User: What surface does the binder cover? The target is a cytochrome c from Gammaproteobacteria: MKTLTKTLAVSAVSLMVFSASAQVASSEKQAARATETRQAVFKLLGANMGPLGGMARGKVPFDAQLAEKHATRINQLSLMIGDYTALDTSKFKTNTEALDKVWTDRASFEKHINDLTDASANLMKVAASGNEGEIKKAIGGVGKTCGGCHDNFKKD
The starting minibinder, 71 residues long, is: MESLVDVVAETPGGTASEEQLRAFAASDDPDEPWDSRASWFRIKVAVALDSGDPDELRRVQREFAAWYRSR

Computed backbone of the complex, before any changes:
Amino acid sequence: MKTLTKTLAVSAVSLMVFSASAQVASSEKQAARATETRQAVFKLLGANMGPLGGMARGKVPFDAQLAEKHATRINQLSLMIGDYTALDTSKFKTNTEALDKVWTDRASFEKHINDLTDASANLMKVAASGNEGEIKKAIGGVGKTCGGCHDNFKKD
Amino acid sequence: MESLVDVVAETPGGTASEEQLRAFAASDDPDEPWDSRASWFRIKVAVALDSGDPDELRRVQREFAAWYRSR
């Protein structure tokens, strides 16, 4: 009885830490560190989206293999967003443009993440074909998911 | 003097010229965030121009104008 009770209490706490992003930052240092980490993920997303946008807009030479490489990176980064945005930092003032909706409307936020994962996976597949028109169209699909997330979850 | 953004967003019925739309899609704004709706619309306009589908181009322009006025 005592051993099962202690085990259940520890398991329940652990499950609450992992489930539904219920974890809230408990200090200014923790909030600042989490903010920096999630900003790093979004900075890398931008660094890979820039060349794709340049190709689609005719600003840089088109290259199907580079499009596939950038799409692969965006896809992997998108799989990381959930983990590195899970800690709710809204109780502390951090240097962030993220809206509280990232945590208060978590289901909608995660849907936008999944849309990015799907769009970048499609771009990876399409880029392997080498078809410039279809690749540029798929780049537009990735950009659409980024713009939608920005509008709903970032400050103006 | 109107910016390319204003011309594309404010031309009635999605009837900005192909030249204006290409200039808009290719134009740079160093202060424009990479994940902004405006950045995405530059990509979408470029893709629509390359597709040769005039109905899609008008639809994209109208979508942009609607967003631009609501911001």
């Amino acid at each position: 009885m005592k051993t099962l009770t202690k085990t259940l209490a520890v398991s329940a706490v652990s499950l609450m830490v992992f489930s539904a992003s219920a974890q809230v930052a408990s200090s200014e240092k923790q909030a600042a560190r989490a903010t920096e980490t999630r900003q790093a993920v979004f900075k890398l997303l931008g660094a890979n989206m820039g060349p794709l946008g340049g190709m689609a807009r005719g600003k840089v030479p088109f290259d199907a293999q580079l499009a596939e490489k950038h799409a692969t990176r965006i896809n992997q980064l998108s799989l990381m967003i959930g983990d590195y945005t899970a800690l709710d930092t809204s109780k502390f003032k951090t240097n962030t443009e993220a809206l509280d909706k990232v945590w208060t409307d978590r289901a909608s936020f995660e849907k936008h993440i999944n849309d990015l994962t799907d769009a970048s996976a499609n771009l990876m597949k399409v880029a392997a074909s080498g078809n410039e028109g279809e690749i540029k169209k798929a780049i537009g699909g990735v950009g659409k998911t980024c713009g939608g997330c920005h509008d709903n979850f970032k400050k103006d | 003097m109107e910016s390319l953004v204003d011309v594309v967003a404010e031309t009635p019925g999605g009837t900005a010229s192909e030249e204006q739309l290409r200039a808009f899609a290719a134009s740079d704004d160093p202060d424009e965030p990479w994940d902004s709706r405006a950045s995405w619309f530059r990509i979408k306009v470029a893709v629509a121009l390359d597709s040769g589908d005039p109905d899609e181009l008008r639809r994209v322009q109208r979508e942009f104008a609607a967003w631009y006025r609501s911001r």

Advisor: It covers a mostly helical face. One side runs from the target's Leu45 and Met49 to Arg57 and Lys59, the other from Lys136 to His150, Asp151 and Lys154. Exposed glycines lie among these side chains. All structures and outcomes here are computed predictions of the interface, not measurements.

User: Call the best design so far the parent. Swapped residues are always the binder's, and the partners they touch are the target's. The first round puts methionine in place of Asp35, a loop residue that lies against His150 and forms a salt bridge with Lys154. Does association become less stable?

Advisor: Yes, it is predicted to become far less stable. No reliable pose emerges, though losing the charge that pairs with Lys154 is a plausible cause.

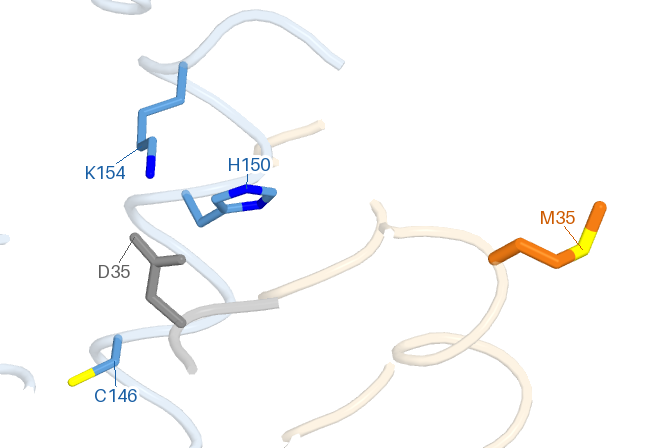
Methionine in place of Asp35, overlaid on the parent's pose near Cys146, His150 and Lys154, with the old side chain gray, the new one orange and target residues blue. Throughout, dashed lines are the polar contacts of just the one model drawn; the description keeps to bonds found in a majority of the models.

User: Next come serine in place of Asp28, glutamate in place of Asp35 and lysine in place of Arg37. The originals pair with Arg57 and Lys59, with Lys154, and with Asp151, respectively. How does recognition change?

Advisor: Predicted recognition worsens, and the pose is uncertain. Serine removes a charge and the other swaps alter reach, but their effects cannot be separated.

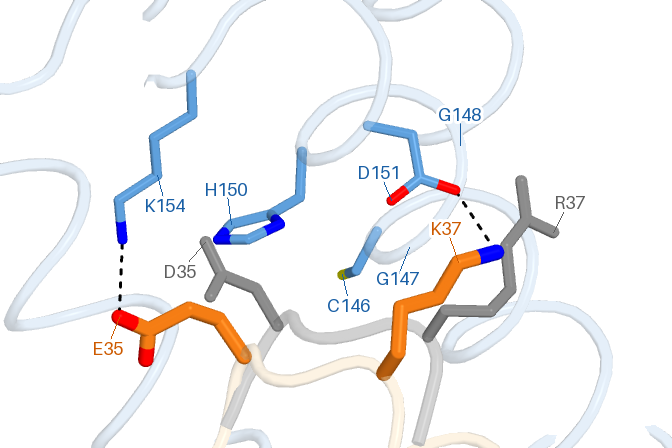
Glutamate at 35 and lysine at 37, near target His150, Asp151 and Lys154.

User: Ser36 only grazes Gly147 and His150. What is expected of leucine in its place?

Advisor: Decline. The binder cannot be placed with confidence. This loop position may have little room for a larger side chain.

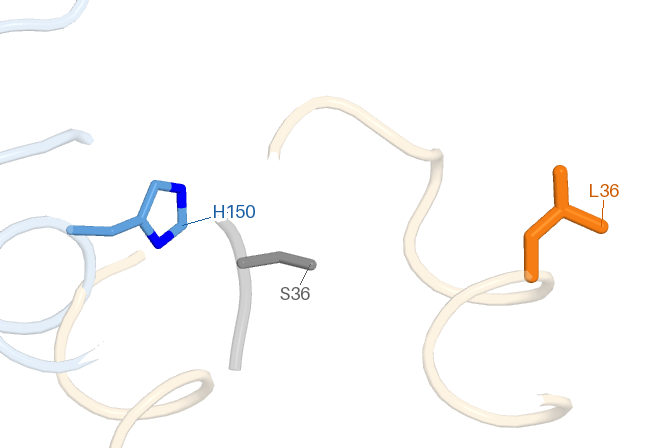
Leucine in place of Ser36, overlaid on the parent's pose beside His150.

User: Ala46, in the binder's third helix, rests against Arg57. Does leucine in its place destabilise the complex?

Advisor: Yes, the modelled complex is less stable. Without a dependable pose, I can only suggest that leucine crowds an arginine that several binder residues hold.

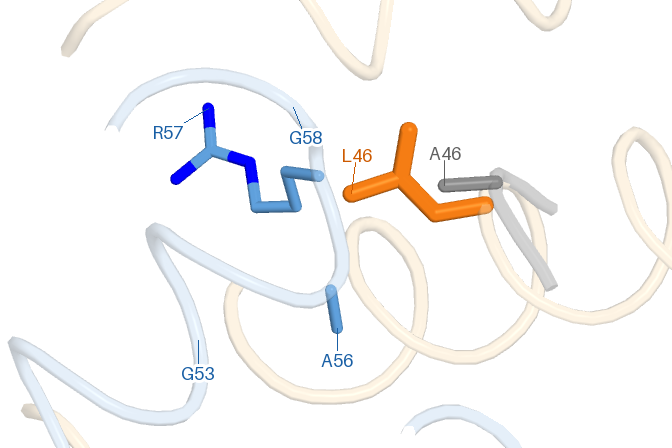
Leucine in place of Ala46, overlaid on the parent's pose near Gly53, Ala56 and Arg57.

User: What about aspartate in place of Ser27 and glycine in place of Trp40? Ser27 makes a backbone hydrogen bond to Arg57. Trp40 bonds to the backbone of Gly140 and covers Gly143 and Lys144.

Advisor: Recognition is predicted to improve, making this the parent. Asp27 keeps the backbone bond, while Gly40 just brushes Gly143. The binder's Ile43 now reaches Ile139, its Trp67 hydrogen-bonds to Asp151, and its Lys44 comes close to the like-charged Lys144. Removing the ring may let the helix settle, though the added negative charge could also help.

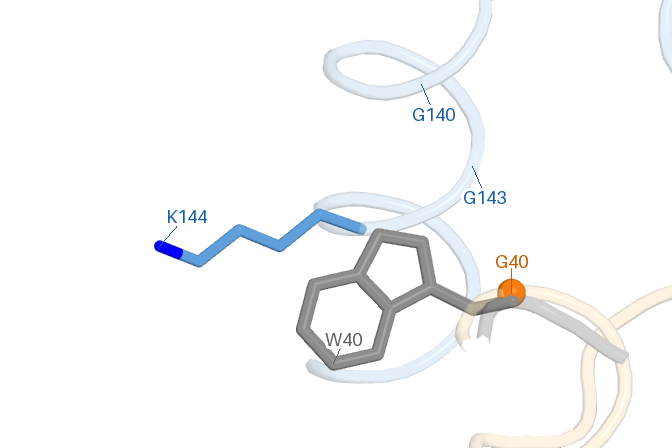
Glycine in place of Trp40, facing Gly140, Gly143 and Lys144.

User: Ala26 makes a backbone hydrogen bond to Lys59, and Ser36 skims Gly147 and His150. What is the forecast for arginine in place of Ala26 with threonine in place of Ser36?

Advisor: Decline. No trustworthy pose results. Arginine brings positive charge to an already positive patch, but threonine's branch could also be responsible.

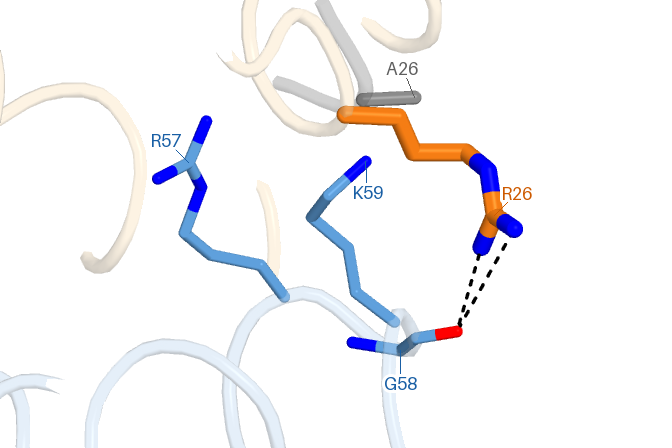
Arginine in place of Ala26, near Arg57, Gly58 and Lys59.

User: Lys44 sits near Lys144. Does arginine in its place make association less stable?

Advisor: No, computed stability rises, and the swap joins the parent. Arg44 still faces a like charge, but now packs against Gly140 and Lys144. Its broad, flat tip probably adds enough contact to offset the repulsion.

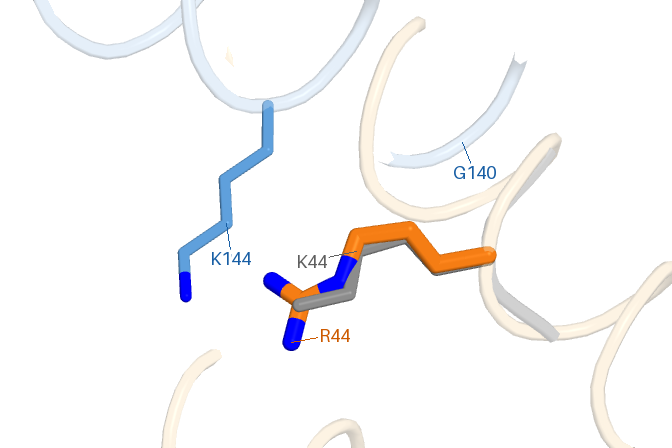
Arginine in place of Lys44, beside Gly140 and Lys144.

User: How does recognition respond to glutamine in place of Ser36, at the edge of Gly147 and His150, plus tryptophan in place of Val47, which nestles against Lys136 and Lys137?

Advisor: It worsens sharply in the prediction, with no settled pose. Both swaps add bulk, and either might prevent a close approach.

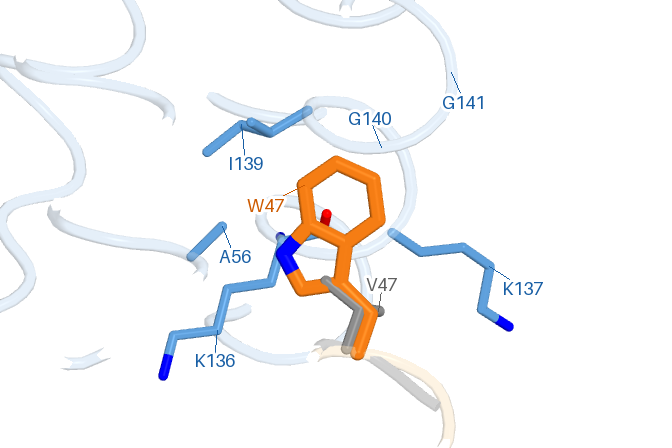
Tryptophan in place of Val47, overlaid on the parent's pose near Ala56, Lys136, Lys137 and Ile139.

User: Arg42 lies against Arg57 despite their shared charge, and Glu63 hardly reaches Lys144. What is the verdict on glutamate in place of Arg42 with tyrosine in place of Glu63?

Advisor: A steep predicted decline. An opposite charge beside Arg57 looks attractive, yet the pair yields no credible pose, so contacts cannot explain the result.

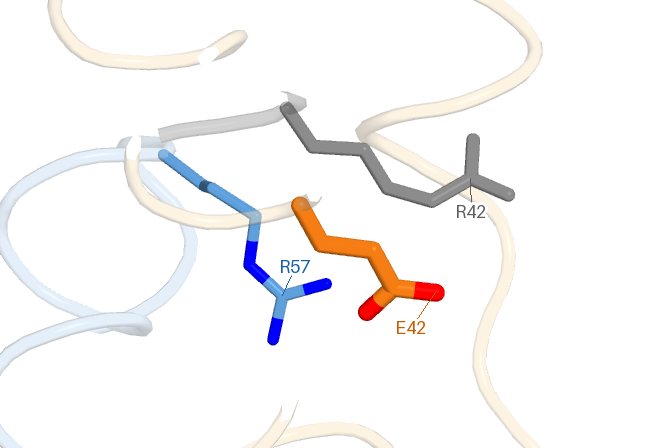
Glutamate in place of Arg42, next to Arg57.

User: Now take aspartate in place of Ala25, tryptophan in place of Ala26 and tryptophan in place of Arg44. The alanines make backbone bonds to Arg57 and Lys59, and Arg44 covers Gly140 and Lys144. Is association less stable?

Advisor: Yes, much less in the model, and the binder's placement is unresolved. The large rings may not fit, but no swap can be singled out.

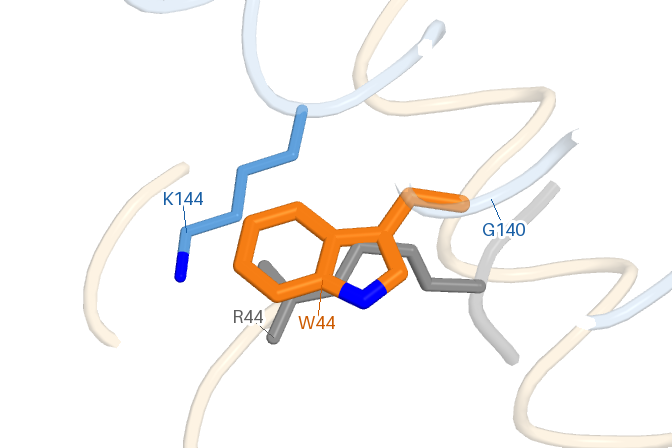
Tryptophan in place of Arg44, near Gly140 and Lys144.

User: On the current parent, Asp35 still contacts His150 and pairs with Lys154. How does methionine in its place affect recognition here?

Advisor: Predicted recognition worsens. Met35 spreads over Leu45, Gly46, Met49, Cys146 and His150, while the binder's Trp34 leaves Leu45 and Cys146 and picks up Gly50. Methionine seems to compete with its neighbour for the hydrophobic patch while giving up a polar partner.

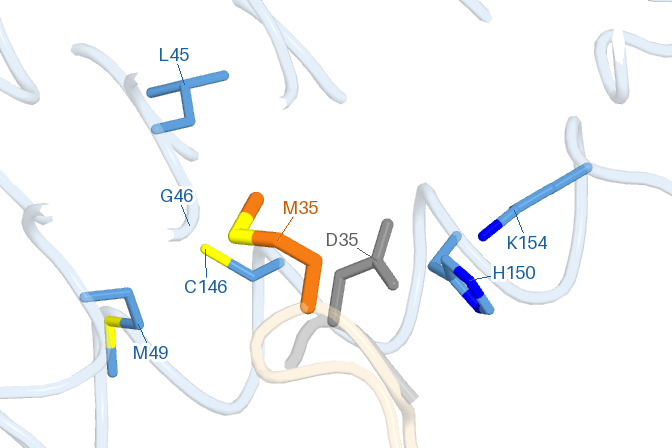
Methionine in place of Asp35, among Leu45, Gly46, Met49, Cys146, His150 and Lys154.

User: Ala46 leans on Arg57, and Glu63 is marginally in touch with Lys144. In brief, what follows from isoleucine in place of Ala46 and threonine in place of Glu63?

Advisor: A large computed decline, without a convincing pose. Crowding at 46 would agree with the leucine result, although threonine may contribute.

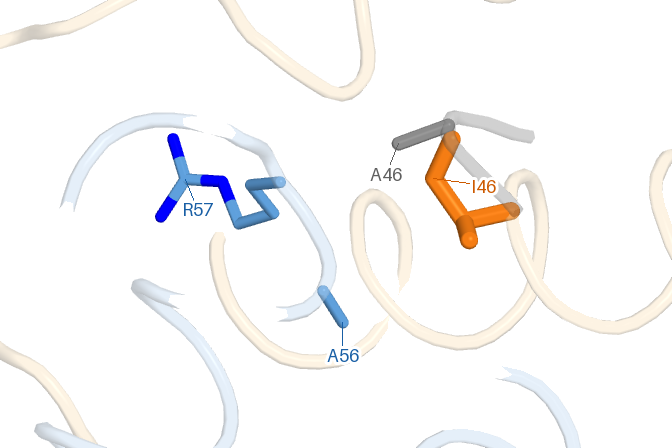
Isoleucine in place of Ala46, beside Ala56 and Arg57.

User: Arg37 now packs against Gly147 and Asp151, bonding to the former's backbone and forming a salt bridge with the latter. Arg44 lies on Gly140 and Lys144. Do asparagine in place of Arg37 and tyrosine in place of Arg44 reduce stability?

Advisor: Yes, predicted stability falls greatly. Tyr44 keeps its packing partners, but Asn37 makes only glancing contacts, from Gly147 to Asp156. The binder also loses its links from Ala26 to Lys59, Ala46 to Arg57 and Asp50 to Lys136, suggesting that the whole interface shifts.

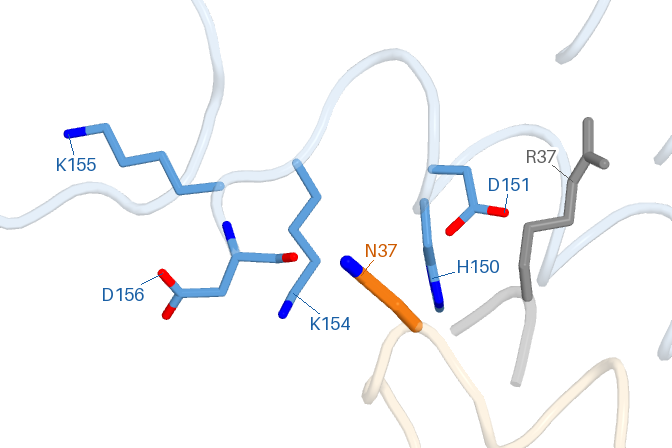
Asparagine in place of Arg37, with the parent overlaid on the new pose, near His150, Asp151 and Lys154.

User: How is recognition altered by tyrosine in place of that same Arg37, plus glutamate in place of Ile43, which contacts Gly53, Arg57 and Ile139?

Advisor: It is expected to be far worse. Tyr37 lies on Gly147, Gly148 and Asp151 without arginine's polar bonds. Glu43 keeps Gly53 and Arg57 but loses Ile139, while the binder's Val47 gains Ala56. A charge in isoleucine's largely nonpolar spot may be costly, though this round does not isolate it.

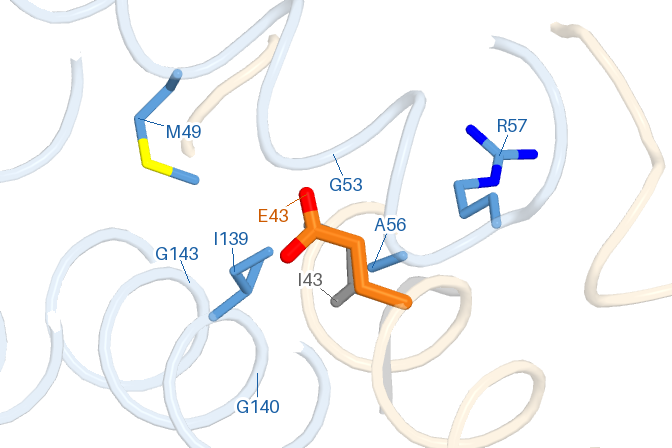
Glutamate in place of Ile43, near Met49, Gly53, Arg57 and Ile139.

User: Trp34 covers Leu45, Gly46, Met49 and Cys146, and Arg37 holds Gly147 and Asp151. What verdict describes the prediction for proline in place of each?

Advisor: Improvement. Both enter the parent. Pro34 sits on Gly46, Met49 and Gly50, and Pro37 on Gly147, His150 and Asp151. The binder's Asp35 gains Gly46, though its Asp50 loses Lys136. Prolines may stiffen the loop and the start of the helix while fitting closely against exposed glycines. Arg37's salt bridge is evidently dispensable in this combination.

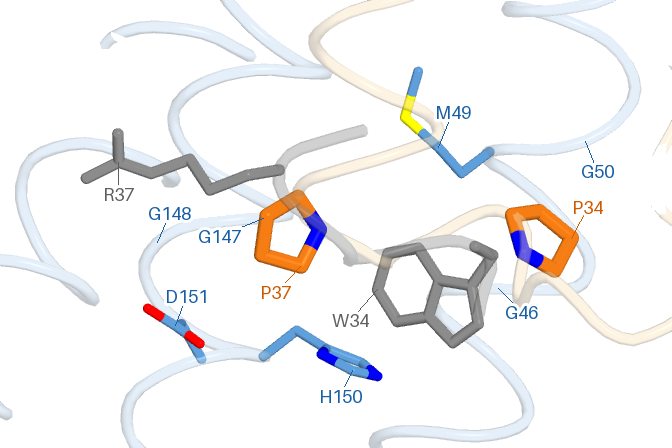
Prolines at 34 and 37, against Gly46, Met49, Gly50, Gly147, His150 and Asp151.

User: Does threonine in place of Ile43, amid Gly53, Arg57 and Ile139, make association less stable?

Advisor: Yes, markedly so in the prediction. Thr43 retains only Arg57. The smaller, polar side chain probably cannot span the gap between Gly53 and Ile139.

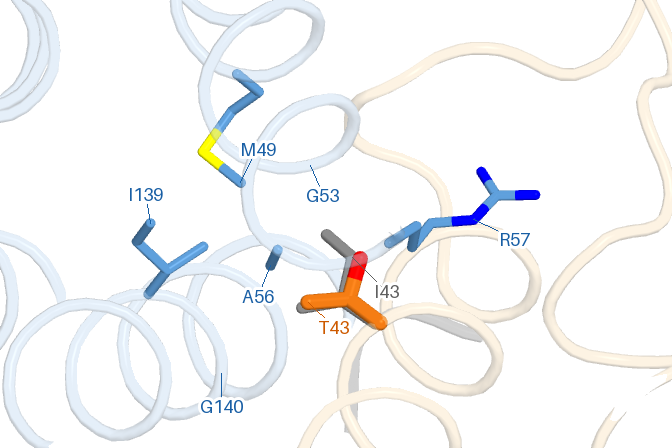
Threonine in place of Ile43, near Gly53, Arg57 and Ile139.

User: Consider arginine in place of Asp31, serine in place of Pro33 and glutamate in place of Asp50. Asp31 has no steady partner, Pro33 grazes His150, and Asp50 now just brushes Ala56. What happens to recognition?

Advisor: Modelled recognition improves, and all three are carried forward. Arg31 and Ser33 remain peripheral. Glu50 forms a salt bridge with Lys136, despite nearby Glu132. The binder's Asp28 also gains a salt bridge with Arg57, and its Asp35 a hydrogen bond to His150. Glutamate's reach may help, but the credit belongs to the group.

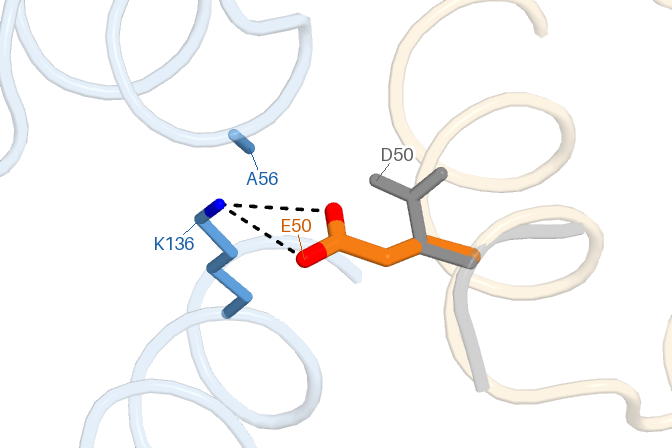
Glutamate in place of Asp50, near Ala56 and Lys136.

User: Asp27 bonds to Arg57 through the backbone, and Arg42 and Ala46 both press against it. In short, what comes of glutamate in place of Asp27, methionine in place of Arg42 and glycine in place of Ala46?

Advisor: A large predicted decline. Glu27 and Met42 keep their contacts, but Gly46 has no steady partner. The binder's Asp28 loses its salt bridges with Arg57 and Lys59, and new packing of its Asp35 on Cys146 and Trp67 on Asp151 does not compensate. The hold around Arg57 seems to loosen, perhaps partly because glycine weakens the helix.

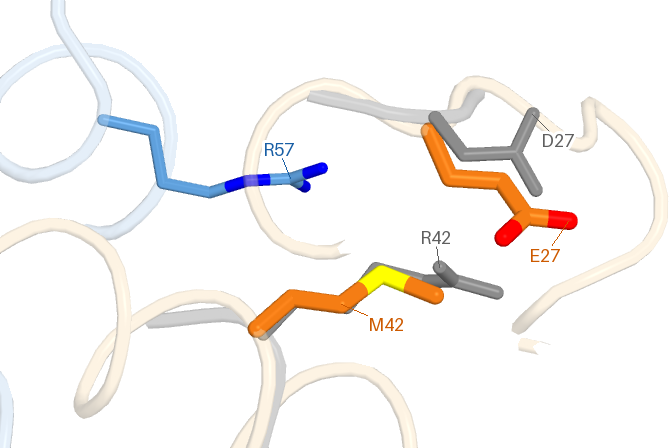
Glutamate at 27 and methionine at 42, around Arg57.

User: Which design comes out best?

Advisor: The parent carrying Asp27, Arg31, Ser33, Pro34, Pro37, Gly40, Arg44 and Glu50. It is predicted to be far better than the start, with a confidently modelled interface. Its sequence is: MESLVDVVAETPGGTASEEQLRAFAADDDPRESPDSPASGFRIRVAVALESGDPDELRRVQREFAAWYRSR

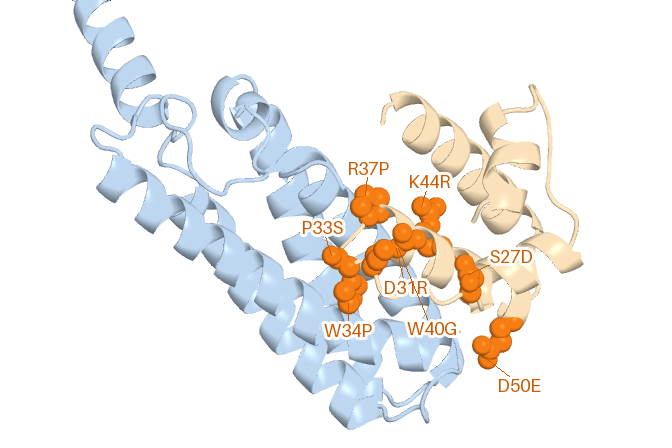
The whole final complex, with the target pale blue, the binder pale orange and side chains that differ from the start as orange spheres.

User: What does this target want from a binder?

Advisor: The predictions favor enclosing the target's Arg57 and Lys59 with backbone bonds from binder positions 25 to 27, an acid at 28, and packing from Arg42 and a small Ala46. Binder position 43 suits a hydrophobe that reaches Gly53 and Ile139. Valine at 47 and glutamate at 50 engage the target's Lys136, while arginine at 44 outperforms lysine over Gly140 and Lys144. The binder's Glu63 and Trp67 add polar bonds to Lys144 and Asp151.

The glycine-rich surfaces appear to suit compact binder residues: Pro34, Pro37 and Gly40, though each arrived alongside another swap. Near the target's His150, the binder's Asp35 and Ser36 fare better than the replacements tried.

The predictions argue against methionine at binder position 35, extra bulk at 36 or 46, and polar residues at 43. Large rings at 26, 44 and 47 are also suspect, though tested only in combinations. Close fit seems to matter more than side-chain size or the removal of nearby like charges.